How do you grip a patch of exposed strands and loops where acidic and basic side chains sit close together among a few greasy ones? That is the problem this site, on a DUF1255 family protein from Bacteroidota, poses for an antibody Fv.

Target sequence: MFKLRRYHGDRVQSLTYEQNGEAASVGIMSPGEYEFGAMEKETTTVCSGEIAVKVGNETEWKTYKKGETFVVPSHTNFKMKVTGMSTYFCKYGE

Starting Fv: VH: QVQLVQSGAEVKKPGASVKVSCKASGYTPDYFIDNWVRQAPGQGLEWMGEIYNLEGLTYYDEKFQGRVTMTRDTSISTAYMELSRLRSDDTAVYYCARLEIDGGLSFSYWGQGTTVTVSS VL: DIQMTQSPSFLSASVGDRVTITCRASQSIRSHLAWYQQKPEKAPKRLIYKASTLASGVPSRFSGSGSGTEFTLTISSLQPEDFATYYCQQRTRLDVTFGQGTKLEIK

Every structure here, and every verdict on binding, is computed rather than measured. Binder residues are marked HC (heavy chain) or LC (light chain), and unmarked residues are the target's. Numbering is sequential along each chain. The parent sequence means the best design so far.

## Variant 1

The swaps are HC Y31→W/HC D102→S/LC H32→R. The tyrosine contacts G37 and M39, the aspartate has no stable partner, and the histidine grazes E40. One would expect this variant to bind more tightly than the starting Fv, so it becomes the parent sequence.

HC W31 lies against M39, H75 and T76 and hydrogen-bonds to N77, while LC R32 forms salt bridges with E18 and E40. HC S102 remains unengaged. Both the broader ring and the charge pairing could contribute.

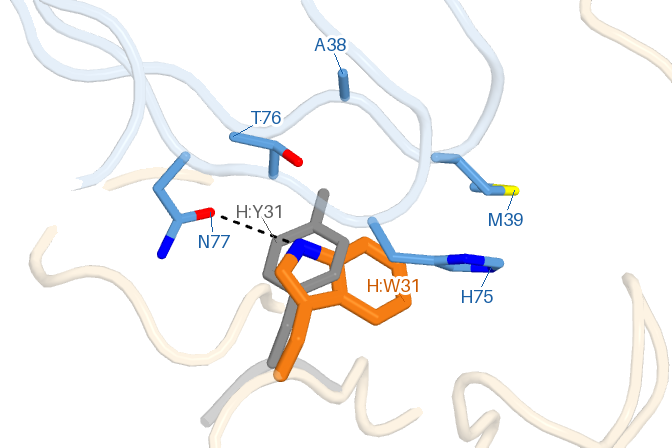
HC Y31→W near M39, H75 and N77, with the old side chain gray, the new one orange and target residues blue. Only one of the repeated predictions is pictured each time, with dashes for its possible hydrogen bonds; the text follows the consensus of the predictions, so the two can differ.

## Variant 2

HC G56→E replaces a glycine with no lasting target contact. The predicted binding is greatly improved over the parent sequence, and the swap is kept.

The glutamate rests on H8, and neighboring HC E55 regains its Y7 contact and backbone hydrogen bond to H8. Replacing flexible glycine may steady the loop, or negative charge may suit the nearby basic strand.

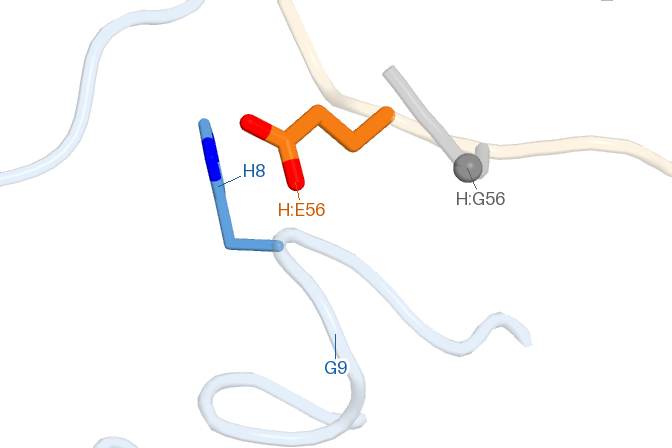
HC G56→E beside H8 and G9.

## Variant 3

LC R30→D changes an arginine that hydrogen-bonds to the G21 backbone and pairs with E22. With it in place, the binder is predicted to underperform the parent sequence.

Aspartate only brushes G21. It probably suffers from being both short and negative beside an acidic patch.

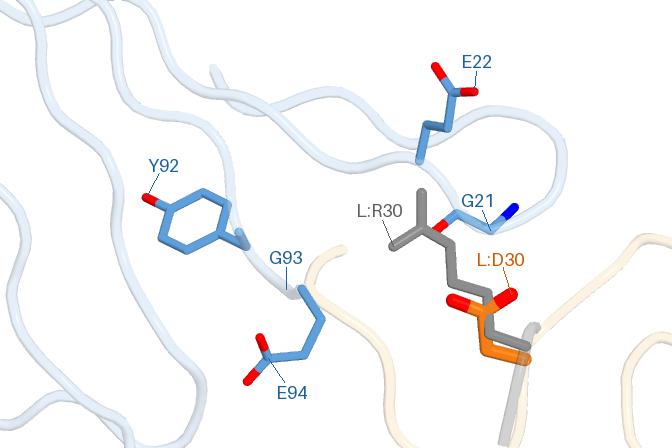
LC R30→D near G21, E22 and E94.

## Variant 4

In HC Y52→R/LC R93→Y, the outgoing tyrosine skims R5, while the outgoing arginine lies against T16, A23 and Y92. This variant's computed binding is stronger than that of the parent sequence, and both swaps carry forward.

LC Y93 retains the backbone hydrogen bonds to R5 and E18, fits against A23, E40 and Y92, and hydrogen-bonds to E40. HC R52 sits near the like-charged R5, so the new tyrosine seems the likelier contributor, though neither is tested alone.

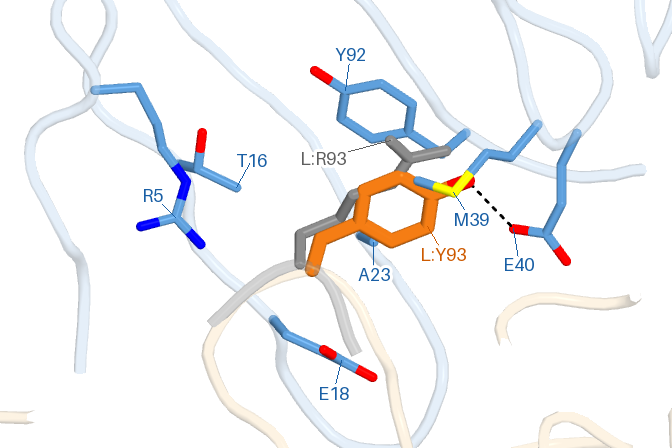
LC R93→Y among A23, E40 and Y92.

## Variant 5

HC I101→R/LC R32→K alters an isoleucine covering G37, A38, H75 and T76, and the arginine bridging E18 and E40. One would expect weaker binding than the parent sequence offers.

HC R101 gains hydrogen bonds to A38 and N77 but keeps only the H75 packing. LC K32 preserves both salt bridges yet loses a hydrogen bond to the G21 backbone. Either loss could matter.

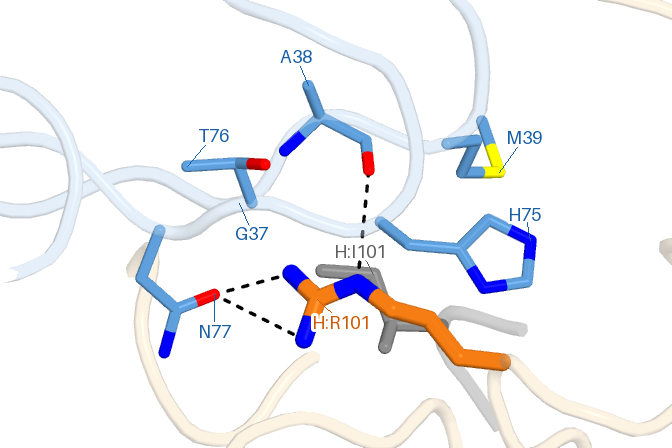
HC I101→R near A38, H75 and N77.

## Variant 6

Next is HC E55→K/LC R30→L/LC Y93→W. The glutamate touches Y7 and F36 and hydrogen-bonds to the H8 and G37 backbones. The arginine holds G21 and E22, and the tyrosine meets A23, E40 and Y92. The prediction is sharply weakened binding relative to the parent sequence.

HC K55 hardly reaches H8, and LC L30 merely leans on G21. LC W93 keeps most of the tyrosine's contacts, making the other swaps the likelier culprits.

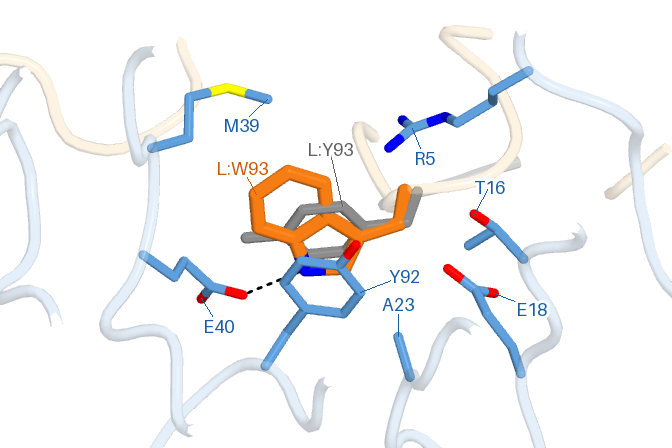
LC Y93→W among R5, M39, E40 and Y92.

## Variant 7

HC L57→S shrinks a leucine lying along R5, R6 and Y7. With serine in place, the modelled binder appears to match the parent sequence, which is retained.

Serine still touches Y7 and adds a hydrogen bond to the R6 backbone, plausibly offsetting the lost packing.

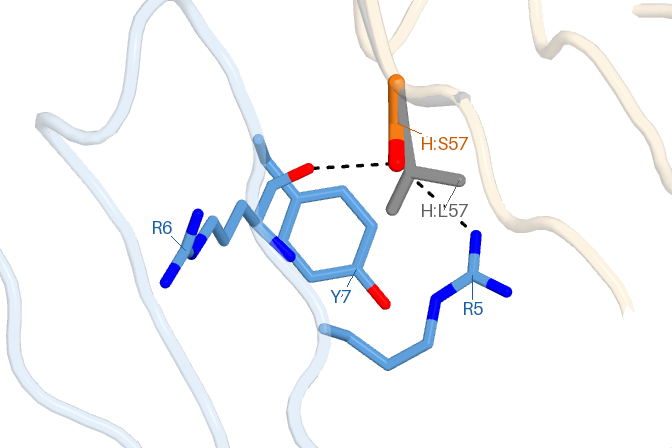
HC L57→S alongside R5, R6 and Y7.

## Variant 8

HC E56→D shortens the residue that rests on H8 and shares a backbone hydrogen bond with it. This variant's predicted binding is on par with the parent sequence, so glutamate stays.

Aspartate only skims the stretch from R6 to G9. That suggests charge or loop shape matters more here than direct contact with H8.

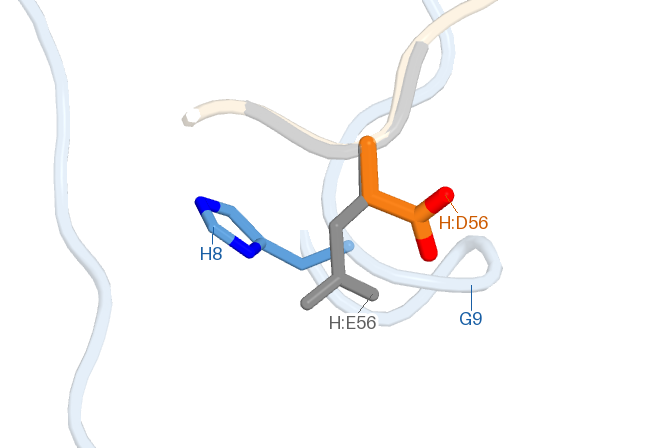
HC E56→D beside H8 and G9.

## Variant 9

HC I101→L/LC R30→Y replaces the isoleucine over G37, A38, H75 and T76 and the arginine at G21 and E22. One would expect it to bind more weakly than the parent sequence.

Leucine keeps those partners and adds M39, while tyrosine touches G21 without the hydrogen bond or salt bridge. The cost could lie in those polar losses or in leucine's different branching.

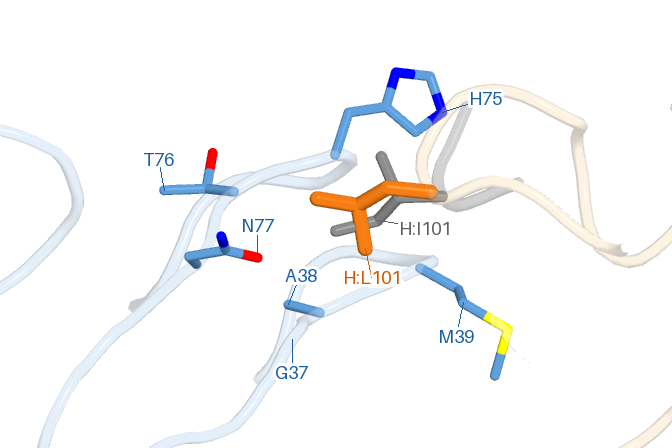
HC I101→L near G37, M39 and H75.

## Variant 10

HC L105→G removes a side chain resting on M39 and E40. With glycine there, the binder is predicted to do about as well as the parent sequence, which stands.

Glycine scarcely reaches M39, but HC I101 now contacts that methionine and LC K50 hydrogen-bonds to H75. These neighbors may compensate.

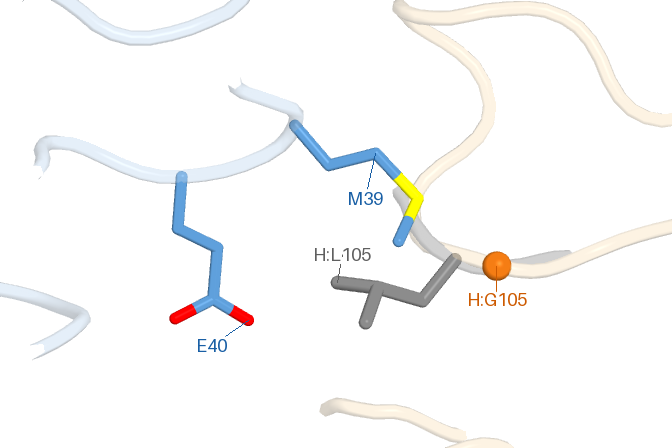
HC L105→G beside M39 and E40.

## Variant 11

LC R30→W exchanges the arginine at G21 and E22 for a large aromatic. Computed binding is essentially unchanged from the parent sequence, and the swap is not adopted.

Tryptophan spreads across G21, E22 and G93. Broad packing can apparently replace the polar contacts, so positive charge looks optional here.

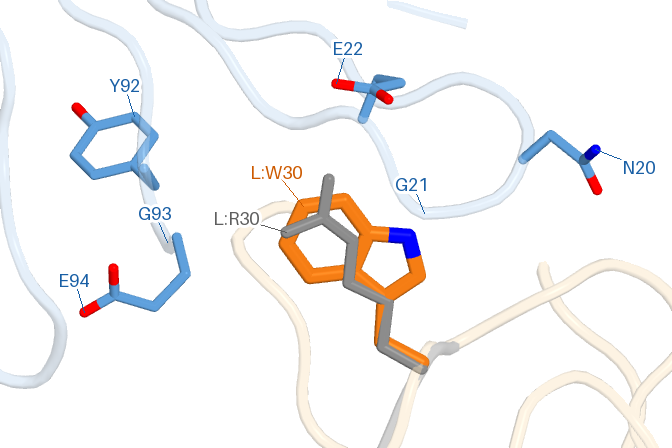
LC R30→W near G21, E22 and G93.

## Variant 12

HC E55→Y/HC E56→L/HC Y59→D replaces both glutamates bonded to the H8 backbone, plus a tyrosine lying on K3. One would expect far weaker binding than with the parent sequence.

HC Y55 keeps Y7, F36 and G37, but HC L56 disengages and both H8 hydrogen bonds vanish. New salt bridges from HC D59 to K3 and R5 apparently cannot make up for disturbing the acidic pair.

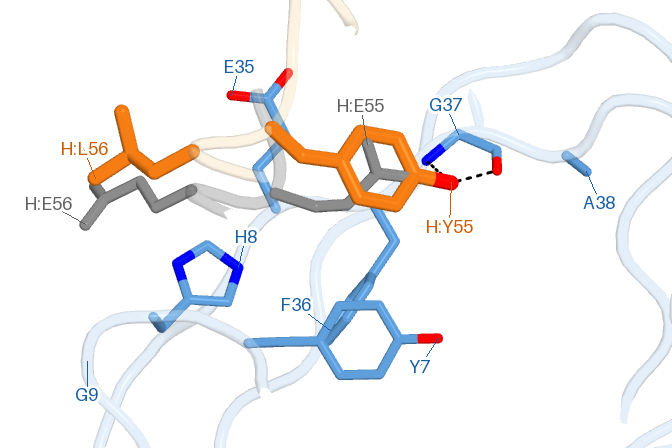
HC E55→Y/HC E56→L near Y7, H8 and F36.

## Variant 13

HC E55→W/LC R32→N/LC L94→E changes the glutamate between Y7 and F36, the arginine at E18 and E40, and a leucine touching M1, K3, T16 and E18. With these in place, the binder is predicted to fall far short of the parent sequence.

The Fv docks differently: HC W55 meets E35, N77 and K79, LC E94 pairs with R5, and LC N32 has no stable partner. Removing several anchors together probably undermines the original orientation.

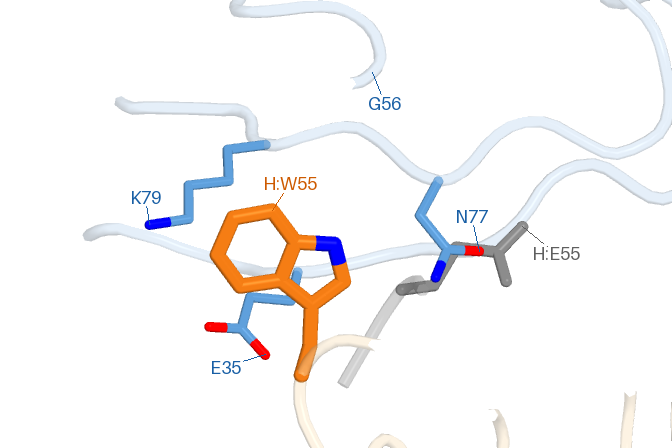
HC E55→W with E35, N77 and K79.

## Variant 14

LC R32→Y changes only the arginine that links E18, E40 and the G21 backbone. This variant's modelled binding is weaker than that of the parent sequence.

Tyrosine touches and hydrogen-bonds to E40 alone. A neutral hydroxyl is probably a poor substitute for a charged group serving several acceptors at once.

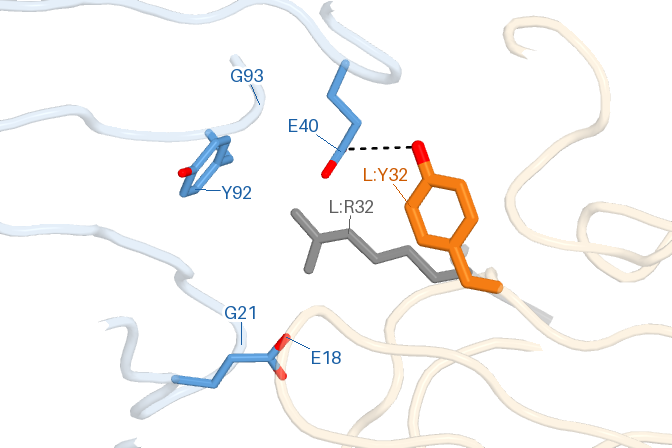
LC R32→Y near E18, G21 and E40.

## Variant 15

In HC E55→I/HC Y59→W/HC L105→H, the old glutamate bonds to H8 and G37, the tyrosine rests on K3, and the leucine covers M39 and E40. One would expect this variant to bind much more weakly than the parent sequence.

HC I55 touches E35 and F36 without either hydrogen bond, HC W59 shifts to R5, and HC H105 adds a hydrogen bond to E40. Losing the glutamate is a plausible cause, though not an isolated one.

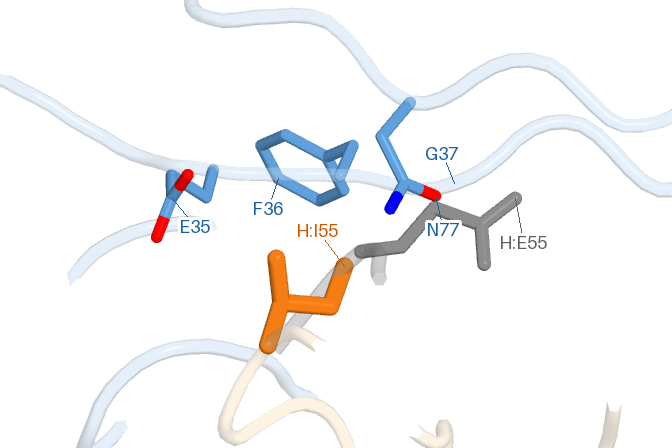
HC E55→I beside E35, F36 and G37.

## Variant 16

HC Y59→I/LC L94→Y replaces two residues flanking K3, the leucine also touching M1, T16 and E18. The computed verdict is weakened binding relative to the parent sequence.

HC I59 leaves K3 and just grazes R5, while LC Y94 trades T16 for Y17. HC E56 also loses its backbone bond to H8. A poorer fit along this strand may be responsible.

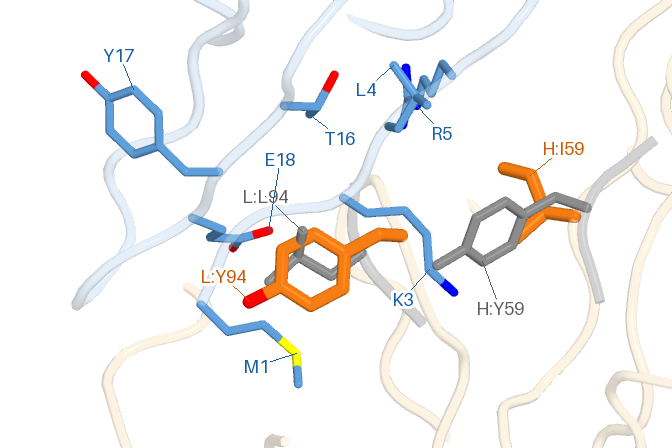
HC Y59→I/LC L94→Y around M1, K3, R5 and Y17.

## Variant 17

HC L57→I/HC I101→L switches isomers at the leucine along R5, R6 and Y7 and the isoleucine over G37, A38, H75 and T76. With both in place, the binder is predicted to underperform the parent sequence by a wide margin.

HC L101 keeps its partners, but HC I57 loses R5, HC E56 leaves H8, and HC Y59 leaves K3. Altered branching may shift the HC loop, although the contacts do not fully explain so large a drop.

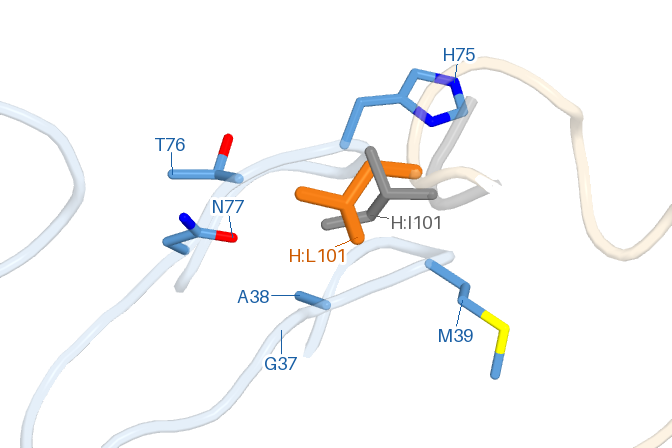
HC I101→L near A38, H75 and T76.

## What this target wants

The best design is variant 4, predicted to bind far more strongly than the start. It carries HC Y31→W/HC Y52→R/HC G56→E/HC D102→S/LC H32→R/LC R93→Y.

Final Fv: VH: QVQLVQSGAEVKKPGASVKVSCKASGYTPDWFIDNWVRQAPGQGLEWMGEIRNLEELTYYDEKFQGRVTMTRDTSISTAYMELSRLRSDDTAVYYCARLEISGGLSFSYWGQGTTVTVSS VL: DIQMTQSPSFLSASVGDRVTITCRASQSIRSRLAWYQQKPEKAPKRLIYKASTLASGVPSRFSGSGSGTEFTLTISSLQPEDFATYYCQQRTYLDVTFGQGTKLEIK

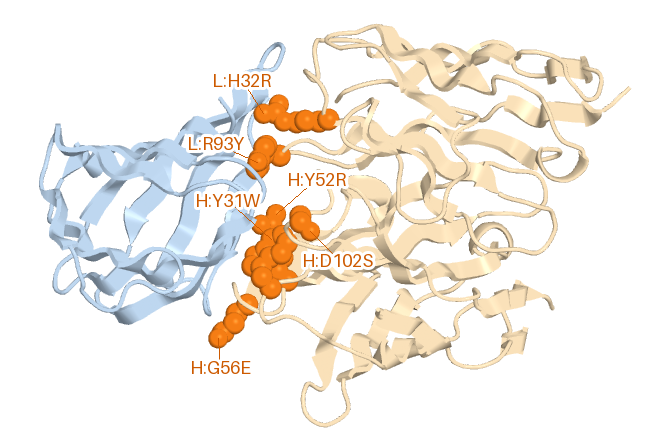
The final complex, with the target pale blue, the binder pale orange and side chains differing from the start as orange spheres.

The predictions most clearly favor an acidic residue at HC 56, beside H8, and arginine at LC 32, between E18 and E40. LC 30 accepts arginine or tryptophan, both large enough to reach E22.

Evidence from combined swaps is less direct. It favors glutamate at HC 55 for bonding to the target's backbone, tryptophan at HC 31 over M39, isoleucine at HC 101 against H75 and T76, and tyrosine at LC 93 beside E40. It also supports keeping HC Y59 and LC L94 around K3. HC 57 and HC 105 each tolerate a smaller residue.

The predictions argue against aspartate at LC 30, glycine at HC 56, and giving up HC E55 or LC R32. They also warn against assuming that leucine and isoleucine are interchangeable, or that a new salt bridge will pay for lost backbone hydrogen bonds.